Mutations in a minibinder against a UPF0301 protein

The target was UPF0301 protein EA392_03845 from Flavobacteriales.

Target sequence: MIDFTPPNKLAPQRGRILISYPYLDDPFFKRTVVLLCEHNDEGSFGFVLNKYIDVQLDELIEDLPRFDGRIALGGPVQTSNLFYLHTLGDTLAGSAEVMKGLYMGGDYEALREAMSTRKLSPDDIRFFVGYSGWSEGQLEEELKENAWLISETEASLVMDTETDKLWQDVLRRMGSPYRVLSNMPEDPSLN

Starting minibinder sequence: MGFLEILDLFMKGKYDEFFEEGKKRYNLTDEQVKELREEYEKKKDKMDVSEQLVFLFRNFKRLQN

Here is the predicted structure of the unmutated complex.
């Protein structure tokens, strides 16, 4: 195990990412990057960005058309439900801004219309099965236990589904001393 | 049963129900499910949850009659 744990320089905040330490012993969250969509006194929630499931959207929801993007497993909560992030702003009425240029949710009928008329590209929207949640104080306790690093991000990084190395890439972007973590073995049982 | 409902069974640890509903949805035989479940049990500790779901549904589709 690594004895040197670089300190977080940032607090958790809506629009920031959580980056799991290499040896987080959780079968769901190990080697994950999570976008925080909300963080307040009552808790937090967000989506795991980099864990994909190999399914087509029309297998999940019959009344949506084919979608050429990848679908992620956003977290273990409400995994019978589909959630979405997008860059469409007011096009999907009722969307909540997560950060500049990035929105969560919004009017489902407007989404269906935009998809059916091909007025959006796969790069404009991401779908997630389930979400990740933290109750009051839980994320803070996990931070004290060195479960997560915190970093700034931007909408373009969040919406990029082409990389399979997001966890490593965000650590490398953070530079020294965090970059060294990106080189750790994926399975801590491998010695 | 729909895809997300089956996935939700897995996420809630209802594995017997997950495999039975997967069998029904993909028209698998009892032997196919037994062999798939045995292979999954051997490999699951080397996979995170998303990889386990991908493995299982890919095999359901591969074995589909």
């Amino acid at each position: 195990m690594i004895d040197f744990t670089p300190p977080n320089k940032l607090a958790p905040q809506r629009g920031r990412i959580l980056i799991s330490y290499p040896y987080l012993d959780d079968p769901f969250f190990k080697r994950t990057v999570v976008l925080l969509c909300e963080h307040n006194d009552e808790g937090s929630f967000g989506f795991v960005l980099n864990k994909y499931i190999d399914v087509q959207l029309d297998e999940l929801i019959e009344d949506l058309p084919r979608f050429d993007g990848r679908i992620a497993l956003g977290g273990p909560v409400q995994t019978s439900n589909l959630f979405y992030l997008h860059t469409l702003g007011d096009t999907l009425a009722g969307s909540a801004e997560v950060m500049k240029g990035l929105y969560m949710g919004g009017d489902y009928e407007a989404l269906r219309e935009a998809m059916s008329t091909r007025k959006l590209s796969p790069d404009d929207i991401r779908f997630f099965v389930g979400y990740s949640g933290w109750s009051e104080g839980q994320l803070e306790e996990e931070l004290k236990e060195n479960a997560w690093l915190i970093s700034e991000t931007e909408a373009s990084l969040v919406m990029d589904t082409e990389t399979d190395k997001l966890w490593q890439d965000v650590l490398r972007r953070m530079g020294s001393p965090y970059r060294v973590l990106s080189n750790m073995p994926e399975d801590p049982s491998l010695n | 049963m729909g895809f997300l409902e089956i996935l939700d069974l897995f996420m809630k640890g209802k594995y017997d129900e997950f495999f039975e509903e997967g069998k029904k949805r993909y028209n698998l035989t009892d032997e196919q499910v037994k062999e798939l479940r045995e292979e999954y049990e051997k490999k699951k500790d080397k996979m995170d949850v998303s990889e386990q779901l991908v493995f299982l549904f890919r095999n359901f589709k591969r074995l589909q009659n």

All structures and outcomes described here were computed, and none was tested experimentally.

The first mutant combined Asp48→Glu and Leu53→Phe in the starting binder, which served as the current lead. Asp48, in a loop, formed a salt bridge with target Lys51, while Leu53, in helix 4, rested against target Leu73. The pair was predicted to impair binding severely and was discarded. No reliable bound arrangement emerged. A longer acid or a bulkier hydrophobic group may have fitted poorly, but the two effects could not be separated.

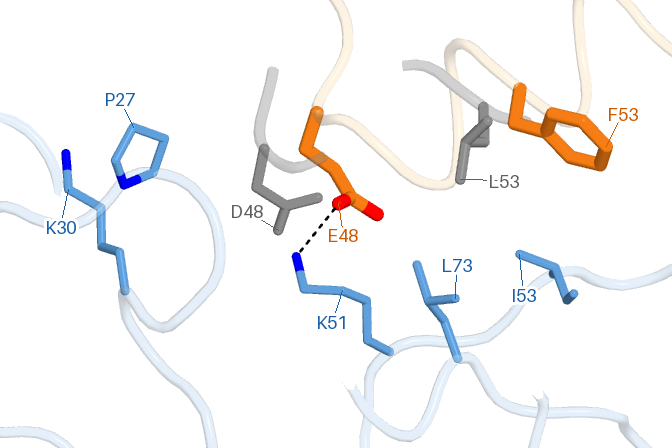
Asp48→Glu and Leu53→Phe near target Pro27, Lys51 and Leu73, with old side chains gray, new ones orange and target residues blue. Only one of the repeated predictions is pictured each time, with dashes for its possible hydrogen bonds; the description keeps to bonds found in a majority of the models.

Lys61→Arg altered a helix 4 residue paired with target Glu59. Predicted affinity held steady, and the lysine stayed. Arginine preserved the salt bridge and added a hydrogen bond to the backbone of target Asp54, suggesting that either long, basic side chain suited this site.

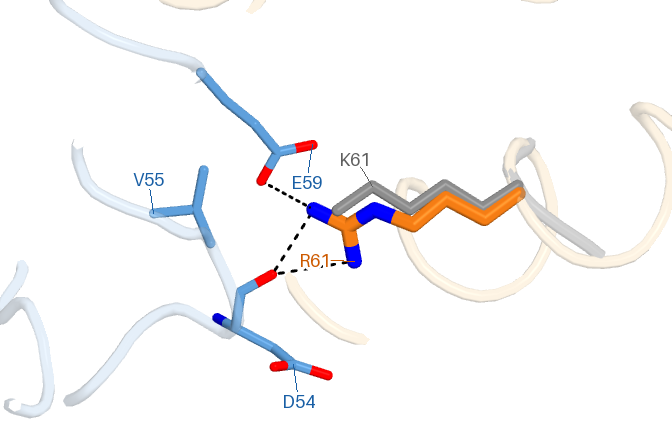
Lys61→Arg with target Asp54, Val55 and Glu59.

Asp45→Gly in helix 3 was combined with Gln64→Arg near the binder's C-terminus. Neither original residue touched the target consistently. The modelled interaction became much weaker, and the mutant was dropped. The replacements made no lasting contacts either, so the contacts offered no explanation.

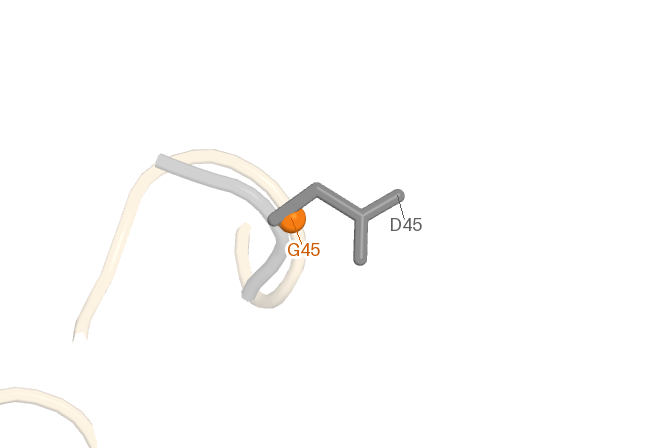
Asp45→Gly, with no target residue close enough to be drawn.

Asp45→Gly was next paired with Lys61→Arg, changing one residue clear of the target and one bridged to target Glu59. Predicted binding was essentially unchanged, as was the current lead. Gly45 made no steady contact, and Arg61 again engaged target Glu59 and the Asp54 backbone. Glycine at 45 was therefore not harmful in every setting.

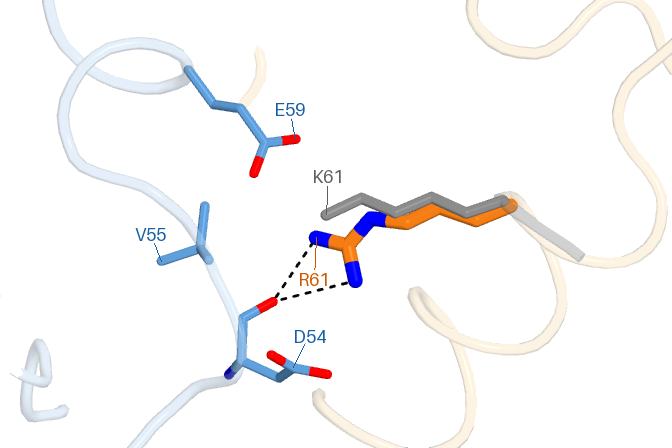
Lys61→Arg, from the double mutant, beside target Asp54, Val55 and Glu59.

Ser50→Ala removed a hydroxyl from a helix 4 residue lying against target Lys51. It was expected neither to help nor to hurt, and was not adopted. Alanine kept the contact, so the hydroxyl seemed dispensable.

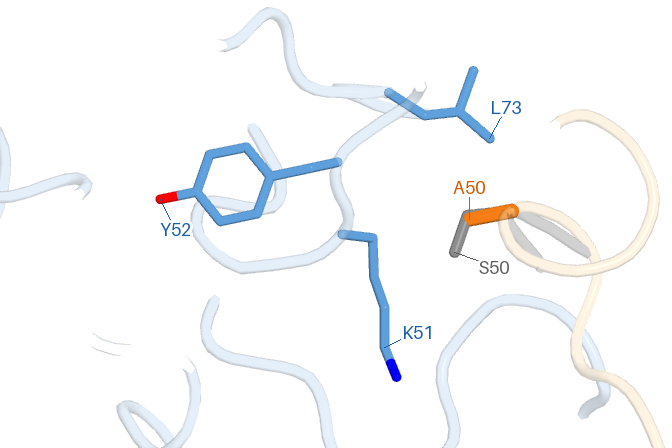
Ser50→Ala with target Lys51, Tyr52 and Leu73.

Asp48→Gly, made alone, removed the binder carboxylate that paired with target Lys51. Predicted affinity fell sharply, and the aspartate was retained. The mutant could not be placed on the target with confidence. Loss of the charge pair was a plausible cause, although glycine may also have loosened the loop leading into helix 4.

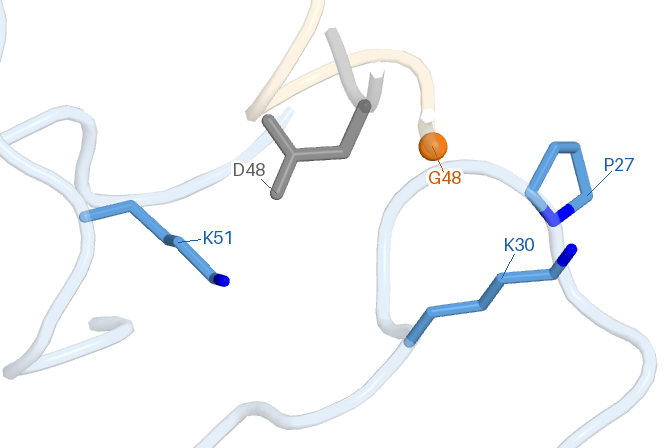
Asp48→Gly near target Pro27, Lys30 and Lys51.

Another mutant carried Met11→Ile and Arg58→Pro. Met11, in helix 1, nestled against target Phe28, Pro76 and Thr79, and Arg58, in helix 4, formed a salt bridge with target Asp54. The mutations were expected to hurt binding and were set aside. Ile11 no longer reached Phe28, and Pro58 had no steady partner. The shorter, branched isoleucine may have fitted less well, or proline, which lacks a backbone amide hydrogen, may have disturbed the helix.

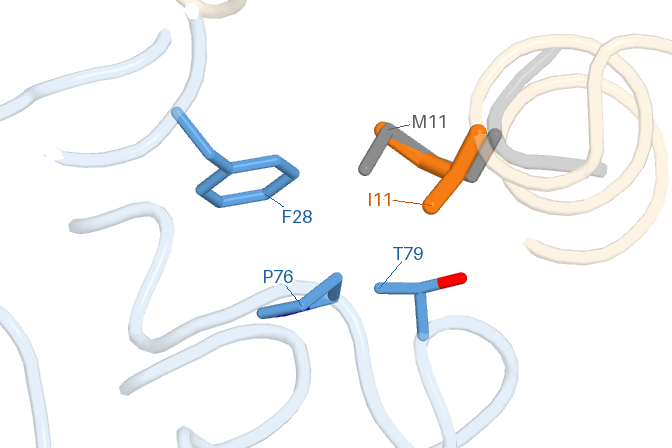
Met11→Ile with target Phe28, Pro76 and Thr79.

Arg58→Lys changed the same partner of target Asp54 while keeping its positive charge. The modelled interaction was about as strong as before, and arginine remained. Lysine made no persistent contact, which implied that this salt bridge contributed little and that its loss alone was unlikely to explain the preceding result.

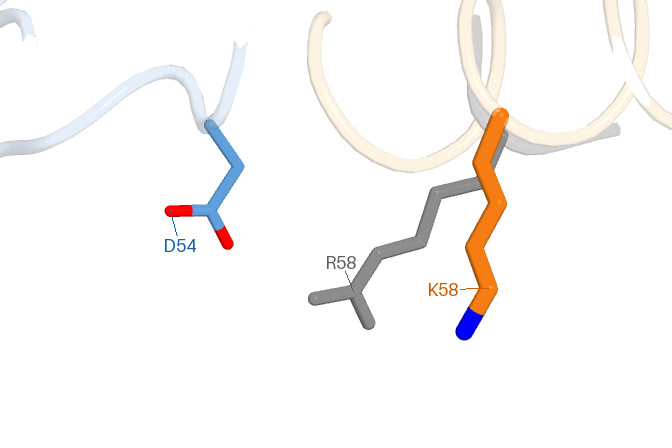
Arg58→Lys beside target Asp54.

Asp8→Arg was tested together with Leu53→Ala. Asp8, in helix 1, hydrogen-bonded to target Thr79 and also touched Ser80; Leu53 contacted target Leu73. This mutant was predicted to impair binding greatly and was rejected. Its position on the target was uncertain. Reversing the charge could have disrupted the polar contact, and trimming the leucine could have left a hydrophobic gap, but neither mutation was examined alone.

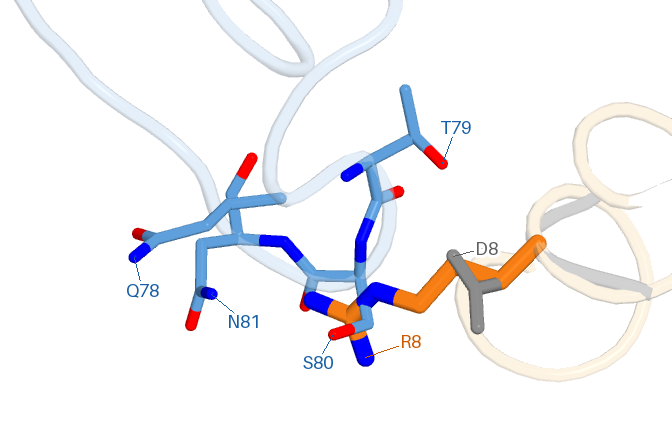
Asp8→Arg overlaid on the current lead's bound position, near target Gln78, Thr79, Ser80 and Asn81.

Phe3→Val replaced an aromatic ring in helix 1 that lay against target Val55 and Leu60. Predicted affinity rose, and this mutant became the current lead. Val3 touched target Glu59, binder Phe57 now reached target Val55, and binder Asp8 gained a hydrogen bond to the backbone of target Ser80. The smaller side chain probably let both helices settle more favorably against the target.

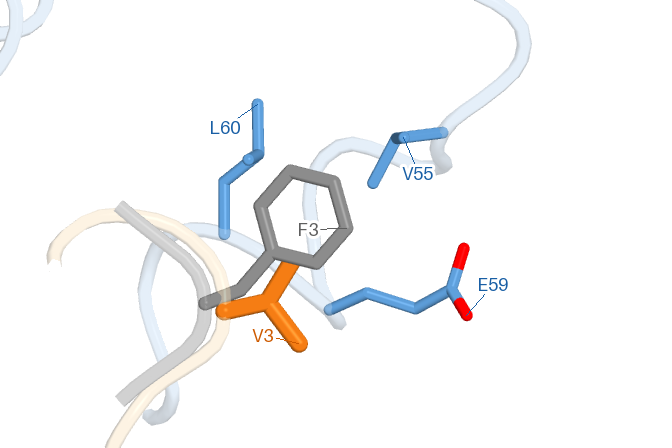
Phe3→Val with target Val55, Glu59 and Leu60.

On this background, Lys61→Arg was combined with Gln64→Arg. Lys61 now bonded to both Glu59 and the Asp54 backbone of the target, while Gln64 had no regular partner. Predicted binding scarcely moved, and neither mutation was kept. Arg61 retained the backbone bond but switched its salt bridge to Asp54, perhaps an even exchange. Arg64 stayed free, and binder Leu7 lost contact with target Val129.

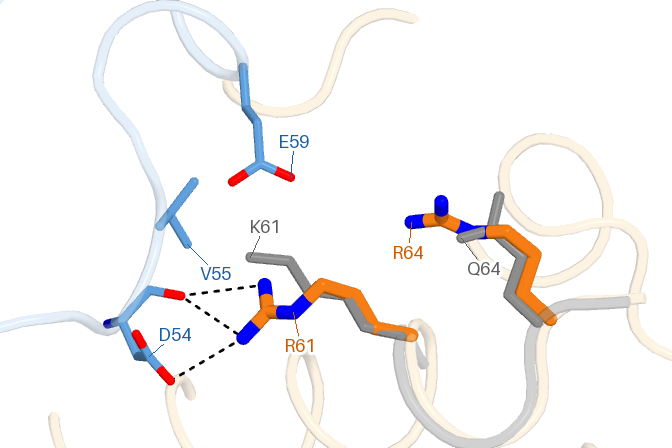
Lys61→Arg and Gln64→Arg, with target Asp54, Val55 and Glu59.

Arg25→Lys, at a helix 2 position without steady target contact, accompanied Ser50→Ala, next to target Lys51. The modelled interaction was again similar, so the current lead stood. Lys25 found no partner and Ala50 still touched Lys51, as might be expected of two conservative substitutions.

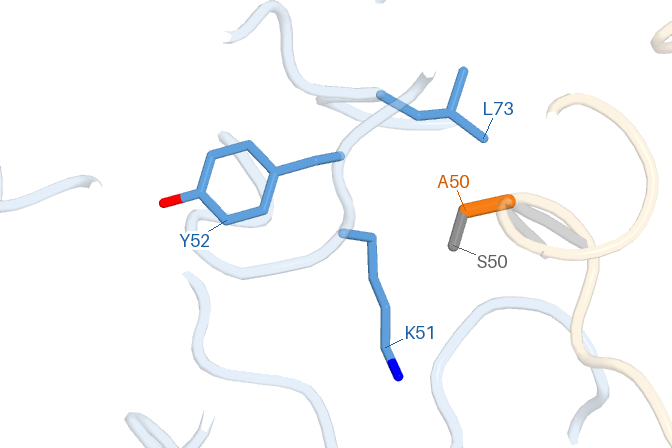
Ser50→Ala, from the double mutant, near target Lys51, Tyr52 and Leu73.

Val49→Ala and Arg58→Tyr both lay in helix 4. Val49 sat against target Pro27 and Phe28, with a backbone-to-backbone hydrogen bond to Pro27, and Arg58 paired with target Asp54. Predicted affinity fell, and the mutant went no further. Ala49 touched only Phe28, while Tyr58 made no stable contact. Since the Arg58 bridge had seemed dispensable, reduced hydrophobic contact at 49 was a reasonable suspect, though a cost from tyrosine could not be excluded.

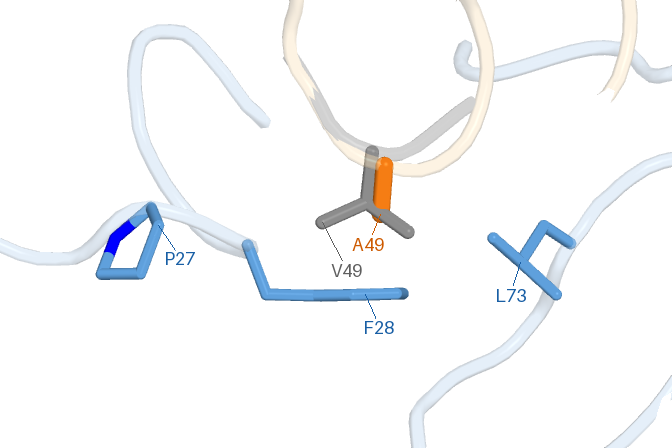
Val49→Ala with target Pro27, Phe28 and Leu73.

Asp45→Gly was then joined by Val54→Ser. Binder Asp45 had no steady contact, whereas binder Val54, in helix 4, leaned on target Ile53 and Asp54. The pair was predicted to improve binding, and both mutations entered the current lead. Ser54 hydrogen-bonded to the backbone of target Asp54, and Gly45 only grazed target Leu190. Binder Ser50 gained contact with target Leu73 and binder Lys61 lay closer against target Glu59, although binder Val49 lost its backbone bond to Pro27. A small hydroxyl plausibly suited the target's polar backbone better than a methyl group did, but serine was not tested separately.

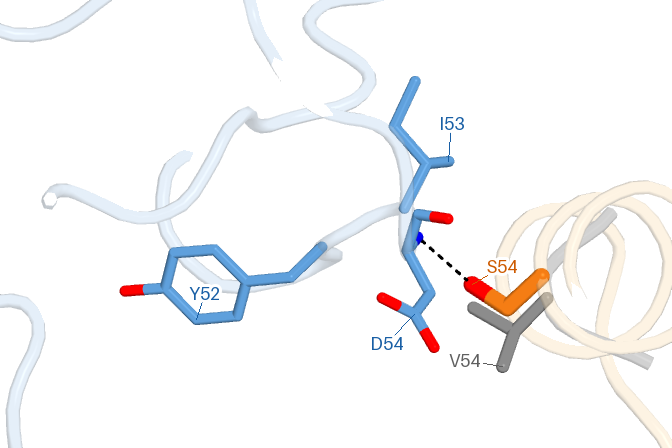
Val54→Ser with target Tyr52, Ile53 and Asp54.

Val3→Phe and Ser54→Val restored two starting residues while leaving Gly45 in place. Val3 had been touching target Glu59 and Leu60, and Ser54 had been bonded to the backbone of target Asp54. The modelled interaction became far weaker, so the current lead was kept. Phe3 returned to target Val55 and Leu60, and Val54 to target Ile53. The serine's hydrogen bond disappeared, as did the contacts of binder Phe57 with Val55 and binder Ser50 with Leu73, while binder Leu7 picked up target Thr79. Gly45 alone evidently could not sustain the gains, which supported the smaller residues at 3 and 54 as a pair.

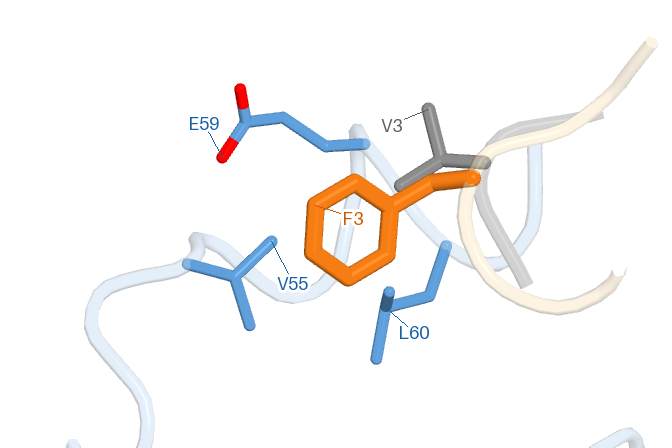
Val3→Phe with target Val55, Glu59 and Leu60.

Lys46→Ser changed a helix 3 residue with no lasting target contact, and Ser50→Glu changed one touching target Lys51 and Leu73. Together they left predicted affinity about level and were not carried forward. Ser46 remained free, while Glu50 touched target Tyr52 and formed a salt bridge with Lys51. Binder Asp48 lost its own bridge to that lysine, so one acid apparently substituted for the other. Binder Met11 also lost target Phe28, and binder Lys61 lost its backbone hydrogen bond.

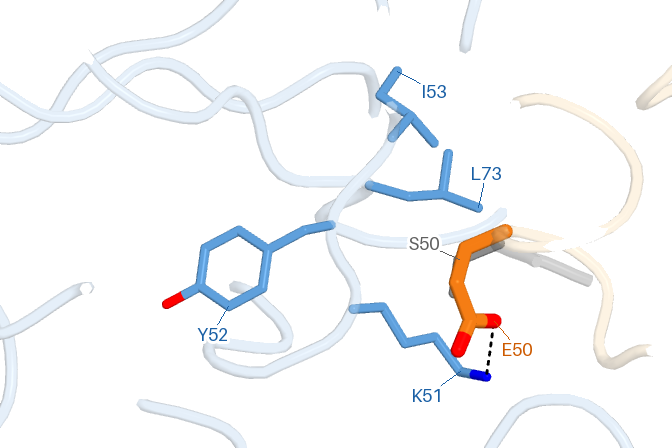
Ser50→Glu with target Lys51, Tyr52, Ile53 and Leu73.

The best design overall carried Phe3→Val, Asp45→Gly and Val54→Ser. It was predicted to bind much more strongly than the starting binder, through a confidently modelled interface.

Final minibinder sequence: MGVLEILDLFMKGKYDEFFEEGKKRYNLTDEQVKELREEYEKKKGKMDVSEQLSFLFRNFKRLQN

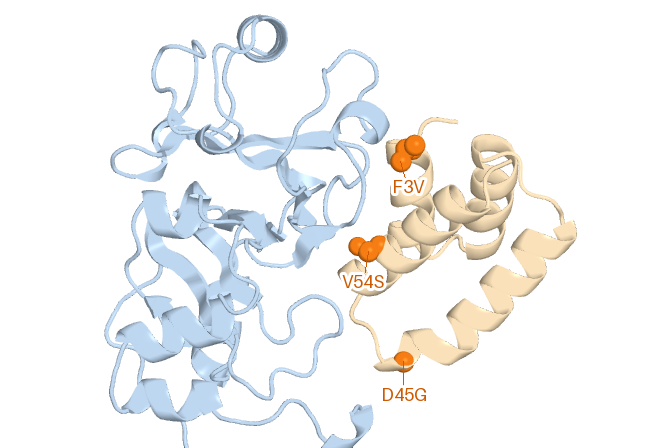
The final complex, with the target pale blue, the binder pale orange and side chains differing from the start as orange spheres.

For this target, the predictions favored an interface carried by helices 1 and 4 and the loop before helix 4. In helix 1, compact valine was preferred to phenylalanine at 3, near target Glu59 and Leu60. Hydrophobic Leu4 and Leu7 covered target Val129, Asp8 hydrogen-bonded to target Thr79, and Met11 reached target Phe28 and Pro76. In helix 4, Val49, Leu53 and Phe57 supplied hydrophobic contacts to target Pro27, Leu73 and Val55, respectively, while a small hydrogen-bonding residue appeared to suit position 54. The predictions also favored an acid facing target Lys51, supplied by Asp48. Position 61 accepted lysine or arginine, and position 50 tolerated serine, alanine or glutamate.

The clearest things to avoid were glycine at 48 and the bulky ring at 3. Resizing Leu53, lengthening Asp48, reversing the charge at 8, shortening Met11 or Val49, and placing proline or tyrosine at 58 were also suspect, though each was tested only alongside another mutation. Asp45→Gly with Gln64→Arg was likewise disfavored, for reasons the contacts did not reveal.